Engineer: What is the target?

Analyst: A phospholipid transport system transporter-binding protein from Chitinivorax, or possibly one domain of it.

Engineer: The target sequence is: MRISLSGNLTYREAAKVLEQVTEQLTTPETVLDMQAVGDVDSSVIALLLAWMRRANERSIILRCERAPDNVLSLAALYGTESLLPLTGRHE

Our starting design, a 70-residue minibinder, is: MKIKDFIKEVKERVKKIKNKKVLEHGVYEIYSNLSSIENGNEDELSDEEVEEFRFMIRSFEEIDEYLSKQ

Co-folded model of the target and the binder:
Amino acid sequence: MRISLSGNLTYREAAKVLEQVTEQLTTPETVLDMQAVGDVDSSVIALLLAWMRRANERSIILRCERAPDNVLSLAALYGTESLLPLTGRHE
Amino acid sequence: MKIKDFIKEVKERVKKIKNKKVLEHGVYEIYSNLSSIENGNEDELSDEEVEEFRFMIRSFEEIDEYLSKQ
Repeated sequence: MRISLSGNLTYREAAKVLEQVTEQLTTPETVLDMQAVGDVDSSVIALLLAWMRRANERSIILRCERAPDNVLSLAALYGTESLLPLTGRHE
Repeated sequence: MKIKDFIKEVKERVKKIKNKKVLEHGVYEIYSNLSSIENGNEDELSDEEVEEFRFMIRSFEEIDEYLSKQ
């Protein structure tokens, strides 16, 4: 299953996006496509960690594709790269 | 809710955060966003805004907890 994230992922959107994506975590393999994501703040890292935790609870393999550089930079800032299954837009 | 009252809640929850990166960058973002709202001549948060900030605080608490287990 493929879920496309779009728009800004900041604190203003985070609770709604968390719920919407979490409800879609229903298949054993799910990909979050982040190509259309715009501005982010640190809440994006919390979203990803929360989604990973919920996926583990449901035995879902979750991966993220085409994460923008700003998401990758925040993951590195917090030292969470090894736990977030992120691949960037630049191969 | 008055921003001054909400700041009391933020201070109480932030006391438990241990990770320096979370404090330096995460908590700073919370205070920066609250300051921007006050500079817009608003001194209250709507119920939706309170929930948004509470989600952000909870998110940083989760990041802090995660990093403490590494």

Where does it sit?

Analyst: Its second and third helices lie across a mostly helical target surface, with nonpolar I45, A46 and L47 between Y11 and Y78, and polar D41 and S42 nearby. All structures and binding effects here are computed, with none measured in a laboratory.

Engineer: Each round edits the template, our best binder so far. First comes S68→Q in helix 3, where serine has no lasting target contact. Should I worry about binding?

Analyst: No, predicted binding stays about the same. Glutamine finds no partner either, and although binder E49 gains a salt bridge to target R12, the template stands.

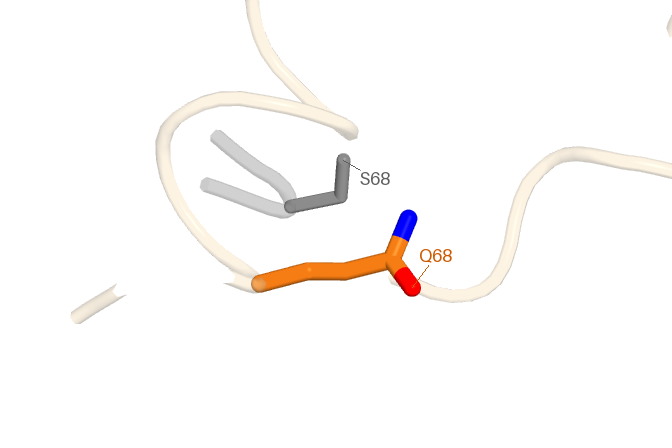
Binder edit S68→Q, with no target residue near enough to draw; close-ups show old side chains in gray, new ones in orange and target residues in blue. The close-ups each come from a single predicted structure, whose polar contacts are dashed; the text goes by what most predictions agree on, which may be fewer bonds.

Engineer: Next are E62→I and I63→Y. E62 forms a salt bridge with target R53, and I63 rests against target I45 and Y78. Are these likely to be harmful?

Analyst: Yes, predicted binding is worse, and no reliable pose emerges. Tyrosine may be too bulky for isoleucine's place, but the edits cannot be separated. We keep neither.

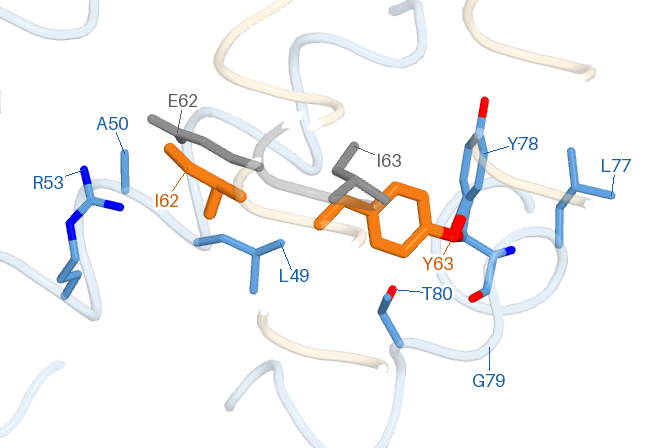
Edits E62→I and I63→Y, with target residues including L49, R53 and Y78.

Engineer: In helix 2, E29 hydrogen-bonds to target S42 and its backbone, close to the like-charged D41. I claim E29→R binds about as well as the template. True or false?

Analyst: False, it is predicted to bind worse, with no dependable pose, so E29 stays. Arginine might seem a better neighbor for D41, but its side chain cannot accept hydrogen bonds as glutamate does, which probably matters more.

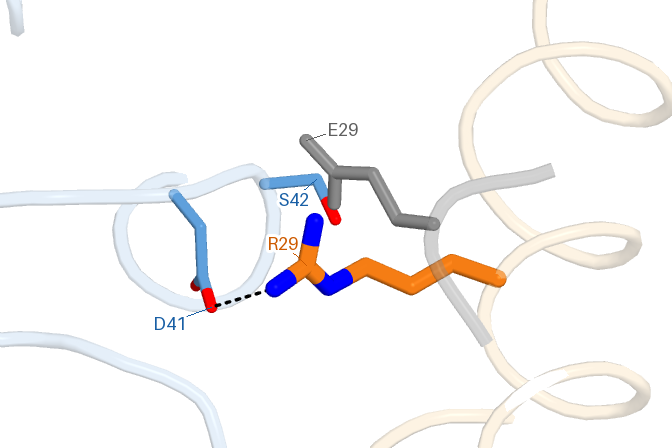
Edit E29→R beside target D41 and S42.

Engineer: Q70, the binder's last residue, only grazes target L83. Does Q70→R help or harm?

Analyst: Neither, really, in the prediction. Arginine brushes L83 just as lightly, so the template is unchanged.

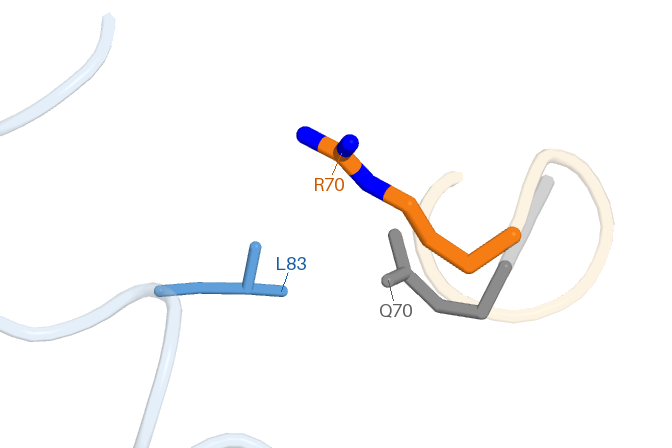
Edit Q70→R near target L83.

Engineer: Now F60→L with K69→A, both in helix 3. F60 lies against target S42, while K69 has no regular partner. Does this undermine what the template does well?

Analyst: No, predicted binding is far better, and this becomes the template. L60 hardly reaches S42, and A69 makes no steady contact. Elsewhere, binder H25, M56 and I63 gain packing with target L74, D41 and S42 respectively, although E62 loses its salt bridge. The smaller leucine may let the helices settle, or alanine may stabilize helix 3, but neither edit is isolated.

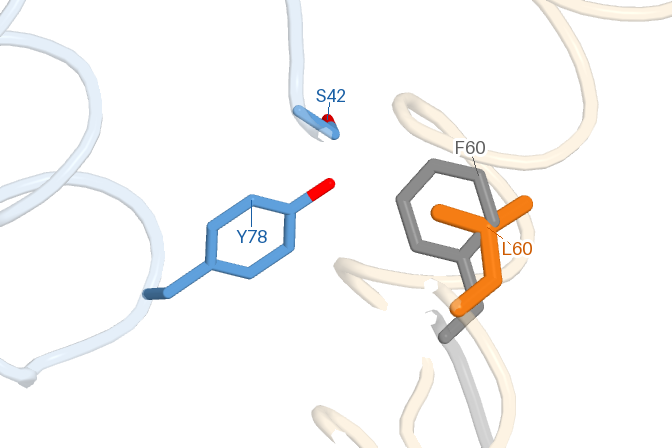
Edit F60→L with target S42 and Y78.

Engineer: Take E52→N, L60→F and A69→S together. E52 sits against target Y11 and R12, L60 skims S42, and A69 has no partner. Are they tolerated without losing affinity?

Analyst: No, predicted affinity falls sharply, and all are dropped. N52 hydrogen-bonds to the backbone of target Y11 and A15 and touches A14 and A15, while F60 meets target S42 and Y78. Binder K21 and V22 lose Y78. Restoring the large ring may disturb the fit, though asparagine and serine also favor helices less than the residues they replace.

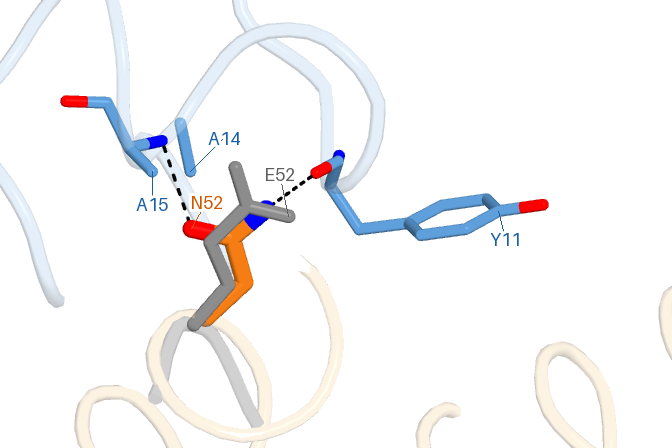
Edit E52→N with target Y11, A14 and A15, the old binder overlaid on the new pose.

Engineer: What about M56→I, S59→A and I63→V? On the target, M56 touches Y11 and D41, S59 grazes A46, and I63 contacts S42, I45, A46 and Y78. Might this wreck binding?

Analyst: Binding is predicted to worsen, so the template stays. I56 meets target S42 and S43, A59 rests on A46, and V63 reaches only T80. Valine may be too short to fill that space, though the other edits could share the blame.

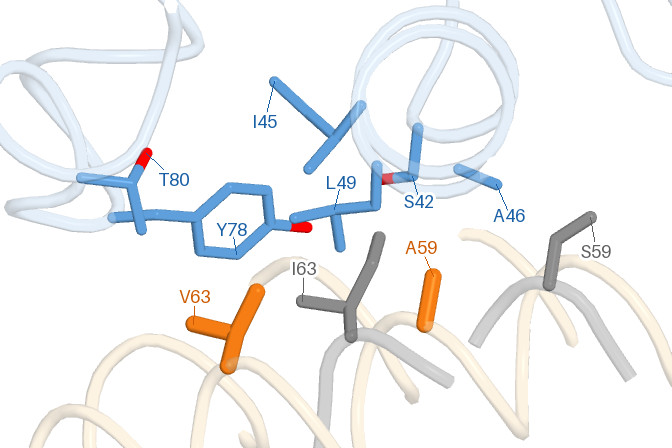
Edits I63→V and S59→A, with target residues including I45, A46, Y78 and T80.

Engineer: Is E52→Q alone likely to be harmful, given that E52 lies against target Y11 and R12?

Analyst: No, it is predicted to be neutral, and we do not adopt it this round. Glutamine keeps both contacts and adds a hydrogen bond to R12's backbone. The negative charge seems dispensable here.

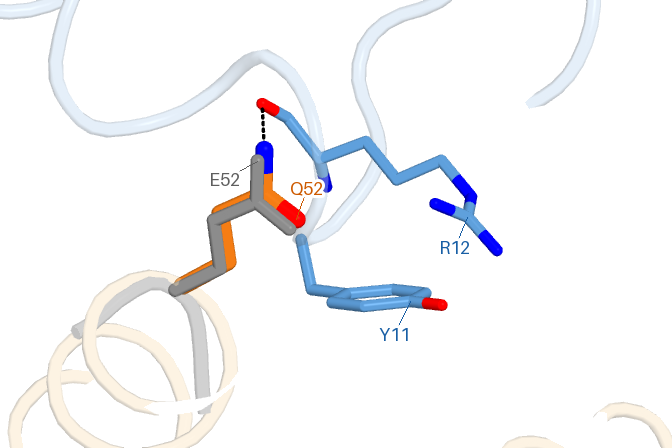
Edit E52→Q beside target Y11 and R12.

Engineer: Consider V22→L, E29→Q and F53→W. V22 touches target Y78, E29 touches D41 and bonds to S42, and F53 leans on Y11. True or false: this matches the template?

Analyst: False, predicted binding is far worse, with no trustworthy pose, and we discard it. Glutamine is a weaker hydrogen-bond acceptor than glutamate, and the two larger side chains could crowd the target's tyrosines. Any of these might be responsible.

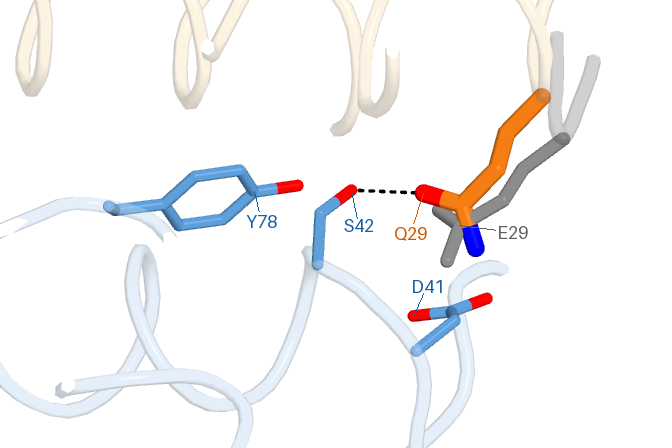
Edit E29→Q with target D41, S42 and Y78.

Engineer: This round combines E52→Q, M56→L and S68→Q. E52 contacts target Y11 and R12, M56 contacts Y11 and D41, and S68 is free. Plainly, does it help or harm?

Analyst: It helps predicted binding, and all three enter the template. Q52 again bonds to target R12's backbone, L56 keeps Y11 but leaves D41, and Q68 remains free. Each glutamine looked neutral alone, which points toward leucine, perhaps as a less flexible partner for the ring. A combined effect remains possible.

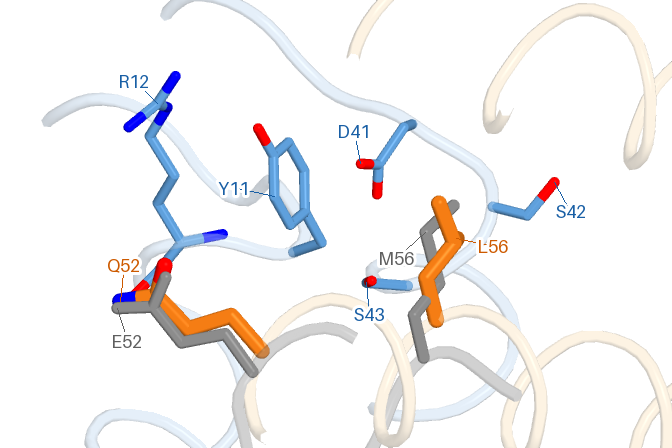
Edits M56→L and E52→Q, with target residues including Y11, R12 and D41.

Engineer: Near the end of helix 3, Y66 presses against target L83. Does Y66→A undermine the template?

Analyst: No, it improves predicted binding and is carried forward. A66 touches target L49 instead. As a lone edit it earns the credit, perhaps because a small, helix-favoring side chain fits this edge more comfortably than a ring.

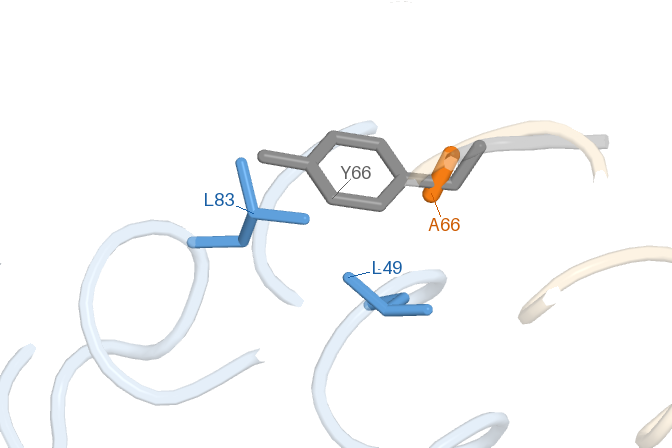
Edit Y66→A with target L49 and L83.

Engineer: E49 just brushes target R12, and L60 lightly touches target S42 and Y78. Are E49→F and L60→Q tolerated without loss of affinity?

Analyst: No, predicted affinity drops, so neither stays. F49 reaches target Y11, and Q60 hydrogen-bonds to S42 and Y78, but binder I63 loses S42 and E29 now sits near the like charge of target D41. The new bonds may not repay the cost of burying a polar group, though F49 could also contribute.

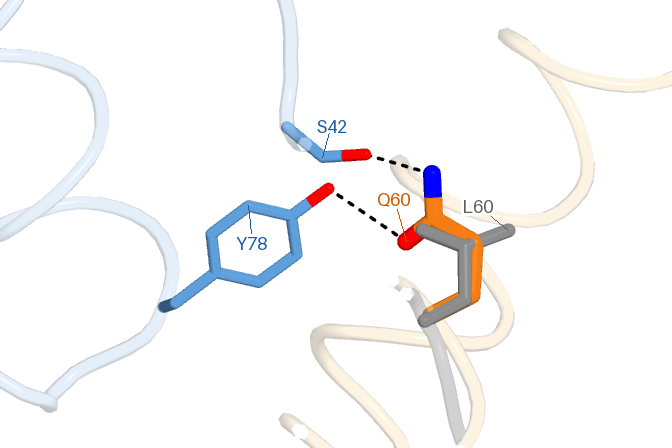
Edit L60→Q with target S42 and Y78.

Engineer: Next are K16→G, F53→L and E62→V. Binder K16, in helix 1, has no steady contact, F53 rests on target Y11, and E62 is again paired with target R53. Should I be worried?

Analyst: No, predicted binding hardly changes, and the template stands. G16 makes no contact, L53 keeps Y11, and V62 touches target A46 and L49. That nonpolar packing may make up for the lost salt bridge.

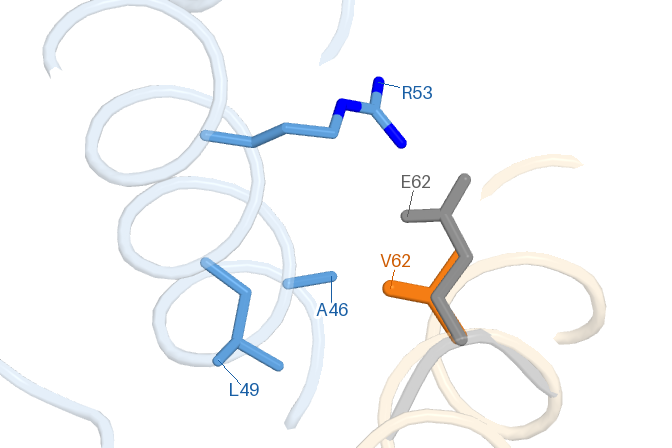
Edit E62→V with target A46, L49 and R53.

Engineer: Are H25→K, Q52→W and S59→I likely to be harmful? On the target, H25 contacts L77 and Y78, Q52 holds Y11 and R12, and S59 skims S42, S43 and A46.

Analyst: Yes, predicted binding is much worse, and we keep none. K25 adds target L74, I59 meets A46 and L49, and W52 spreads over A14, A15, L18, A46 and L47 while bonding to S43. The pose shifts, and binder F55 loses target A14 and A15. Tryptophan may be competing for F55's place, though it is not tested alone.

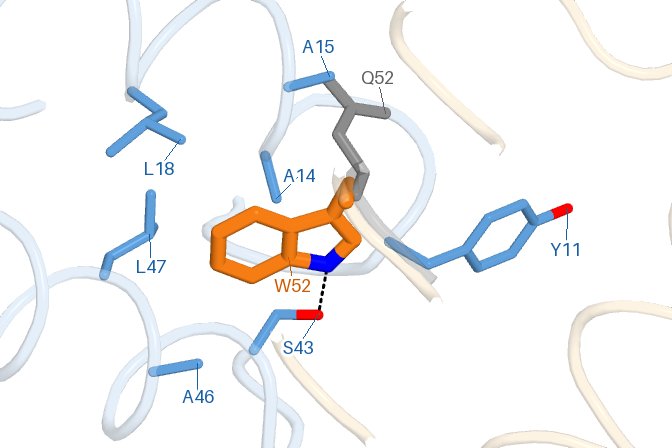
Edit Q52→W with target residues including A14, A15, L18 and L47, the old binder overlaid on the new pose.

Engineer: E29 touches target D41 and bonds to S42, while E49 grazes target R12. I claim E29→D with E49→R binds like the template. True or false?

Analyst: False, it is predicted to bind far worse and is set aside. D29 scarcely reaches S42, and R49 puts a positive charge near R12. Aspartate keeps the charge but seems too short for the hydrogen bonds, and repulsion may add to the loss.

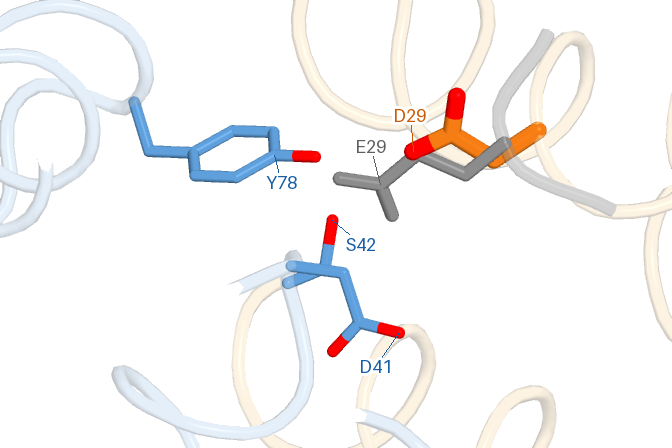
Edit E29→D with target D41, S42 and Y78.

Engineer: Does F53→L by itself help or harm? F53 lies against target Y11.

Analyst: Neither, by the prediction, so F53 stays. Leucine also touches Y11, suggesting that nonpolar contact is enough without an aromatic ring.

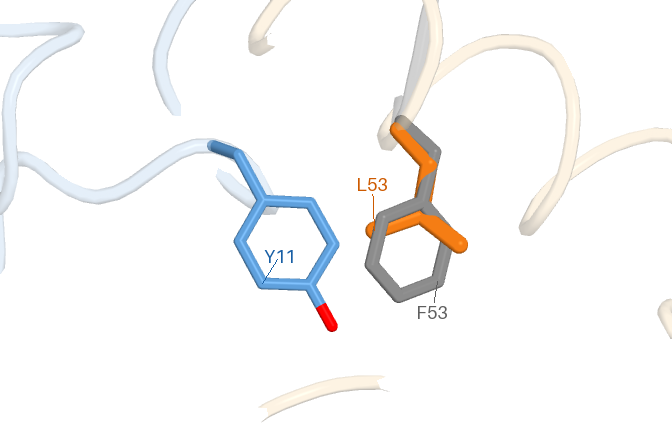
Edit F53→L beside target Y11.

Engineer: Which design comes out best?

Analyst: The template carrying E52→Q, M56→L, F60→L, Y66→A, S68→Q and K69→A. It is predicted to bind far better than the start, with a confidently modelled interface.

Its sequence is: MKIKDFIKEVKERVKKIKNKKVLEHGVYEIYSNLSSIENGNEDELSDEEVEQFRFLIRSLEEIDEALQAQ

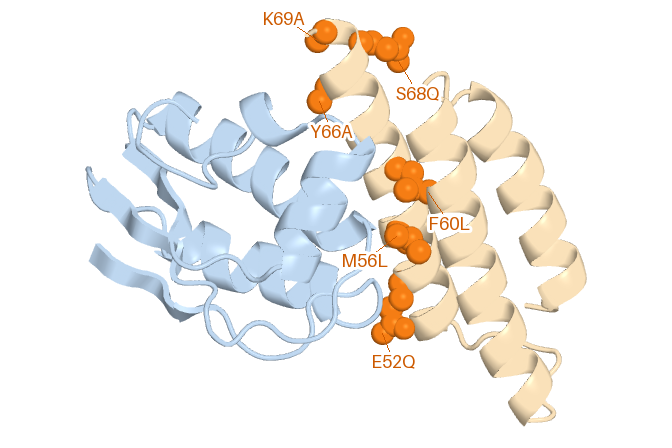
The final complex, with the target in pale blue, the binder in pale orange and side chains that differ from the start as orange spheres.

Engineer: So what does this target want from a binder?

Analyst: The predictions favor glutamate at binder position 29, with the reach to hydrogen-bond to target S42. Every variant replacing it fares worse, though only arginine is tested alone. Target Y11 suits nonpolar partners, with phenylalanine or leucine at binder 53 and leucine at 56, alongside glutamine or glutamate at 52. Binder F55 covers target A14, A15, L18 and L47, while binder K21, V22 and H25 cover target L77 and Y78.

Further along helix 3, the predictions favor moderate size: leucine at 60, isoleucine at 63 against target I45 and Y78, and alanine at 66. Binder positions 68 and 70 appear forgiving, and E62's salt bridge seems replaceable. Judging from combined edits, they discourage large rings at 52, 60 and 63, valine at 63, glutamine at 60, and positive charge at 49 beside target R12. Added contacts offer no predicted gain when they come with a disturbed fit elsewhere.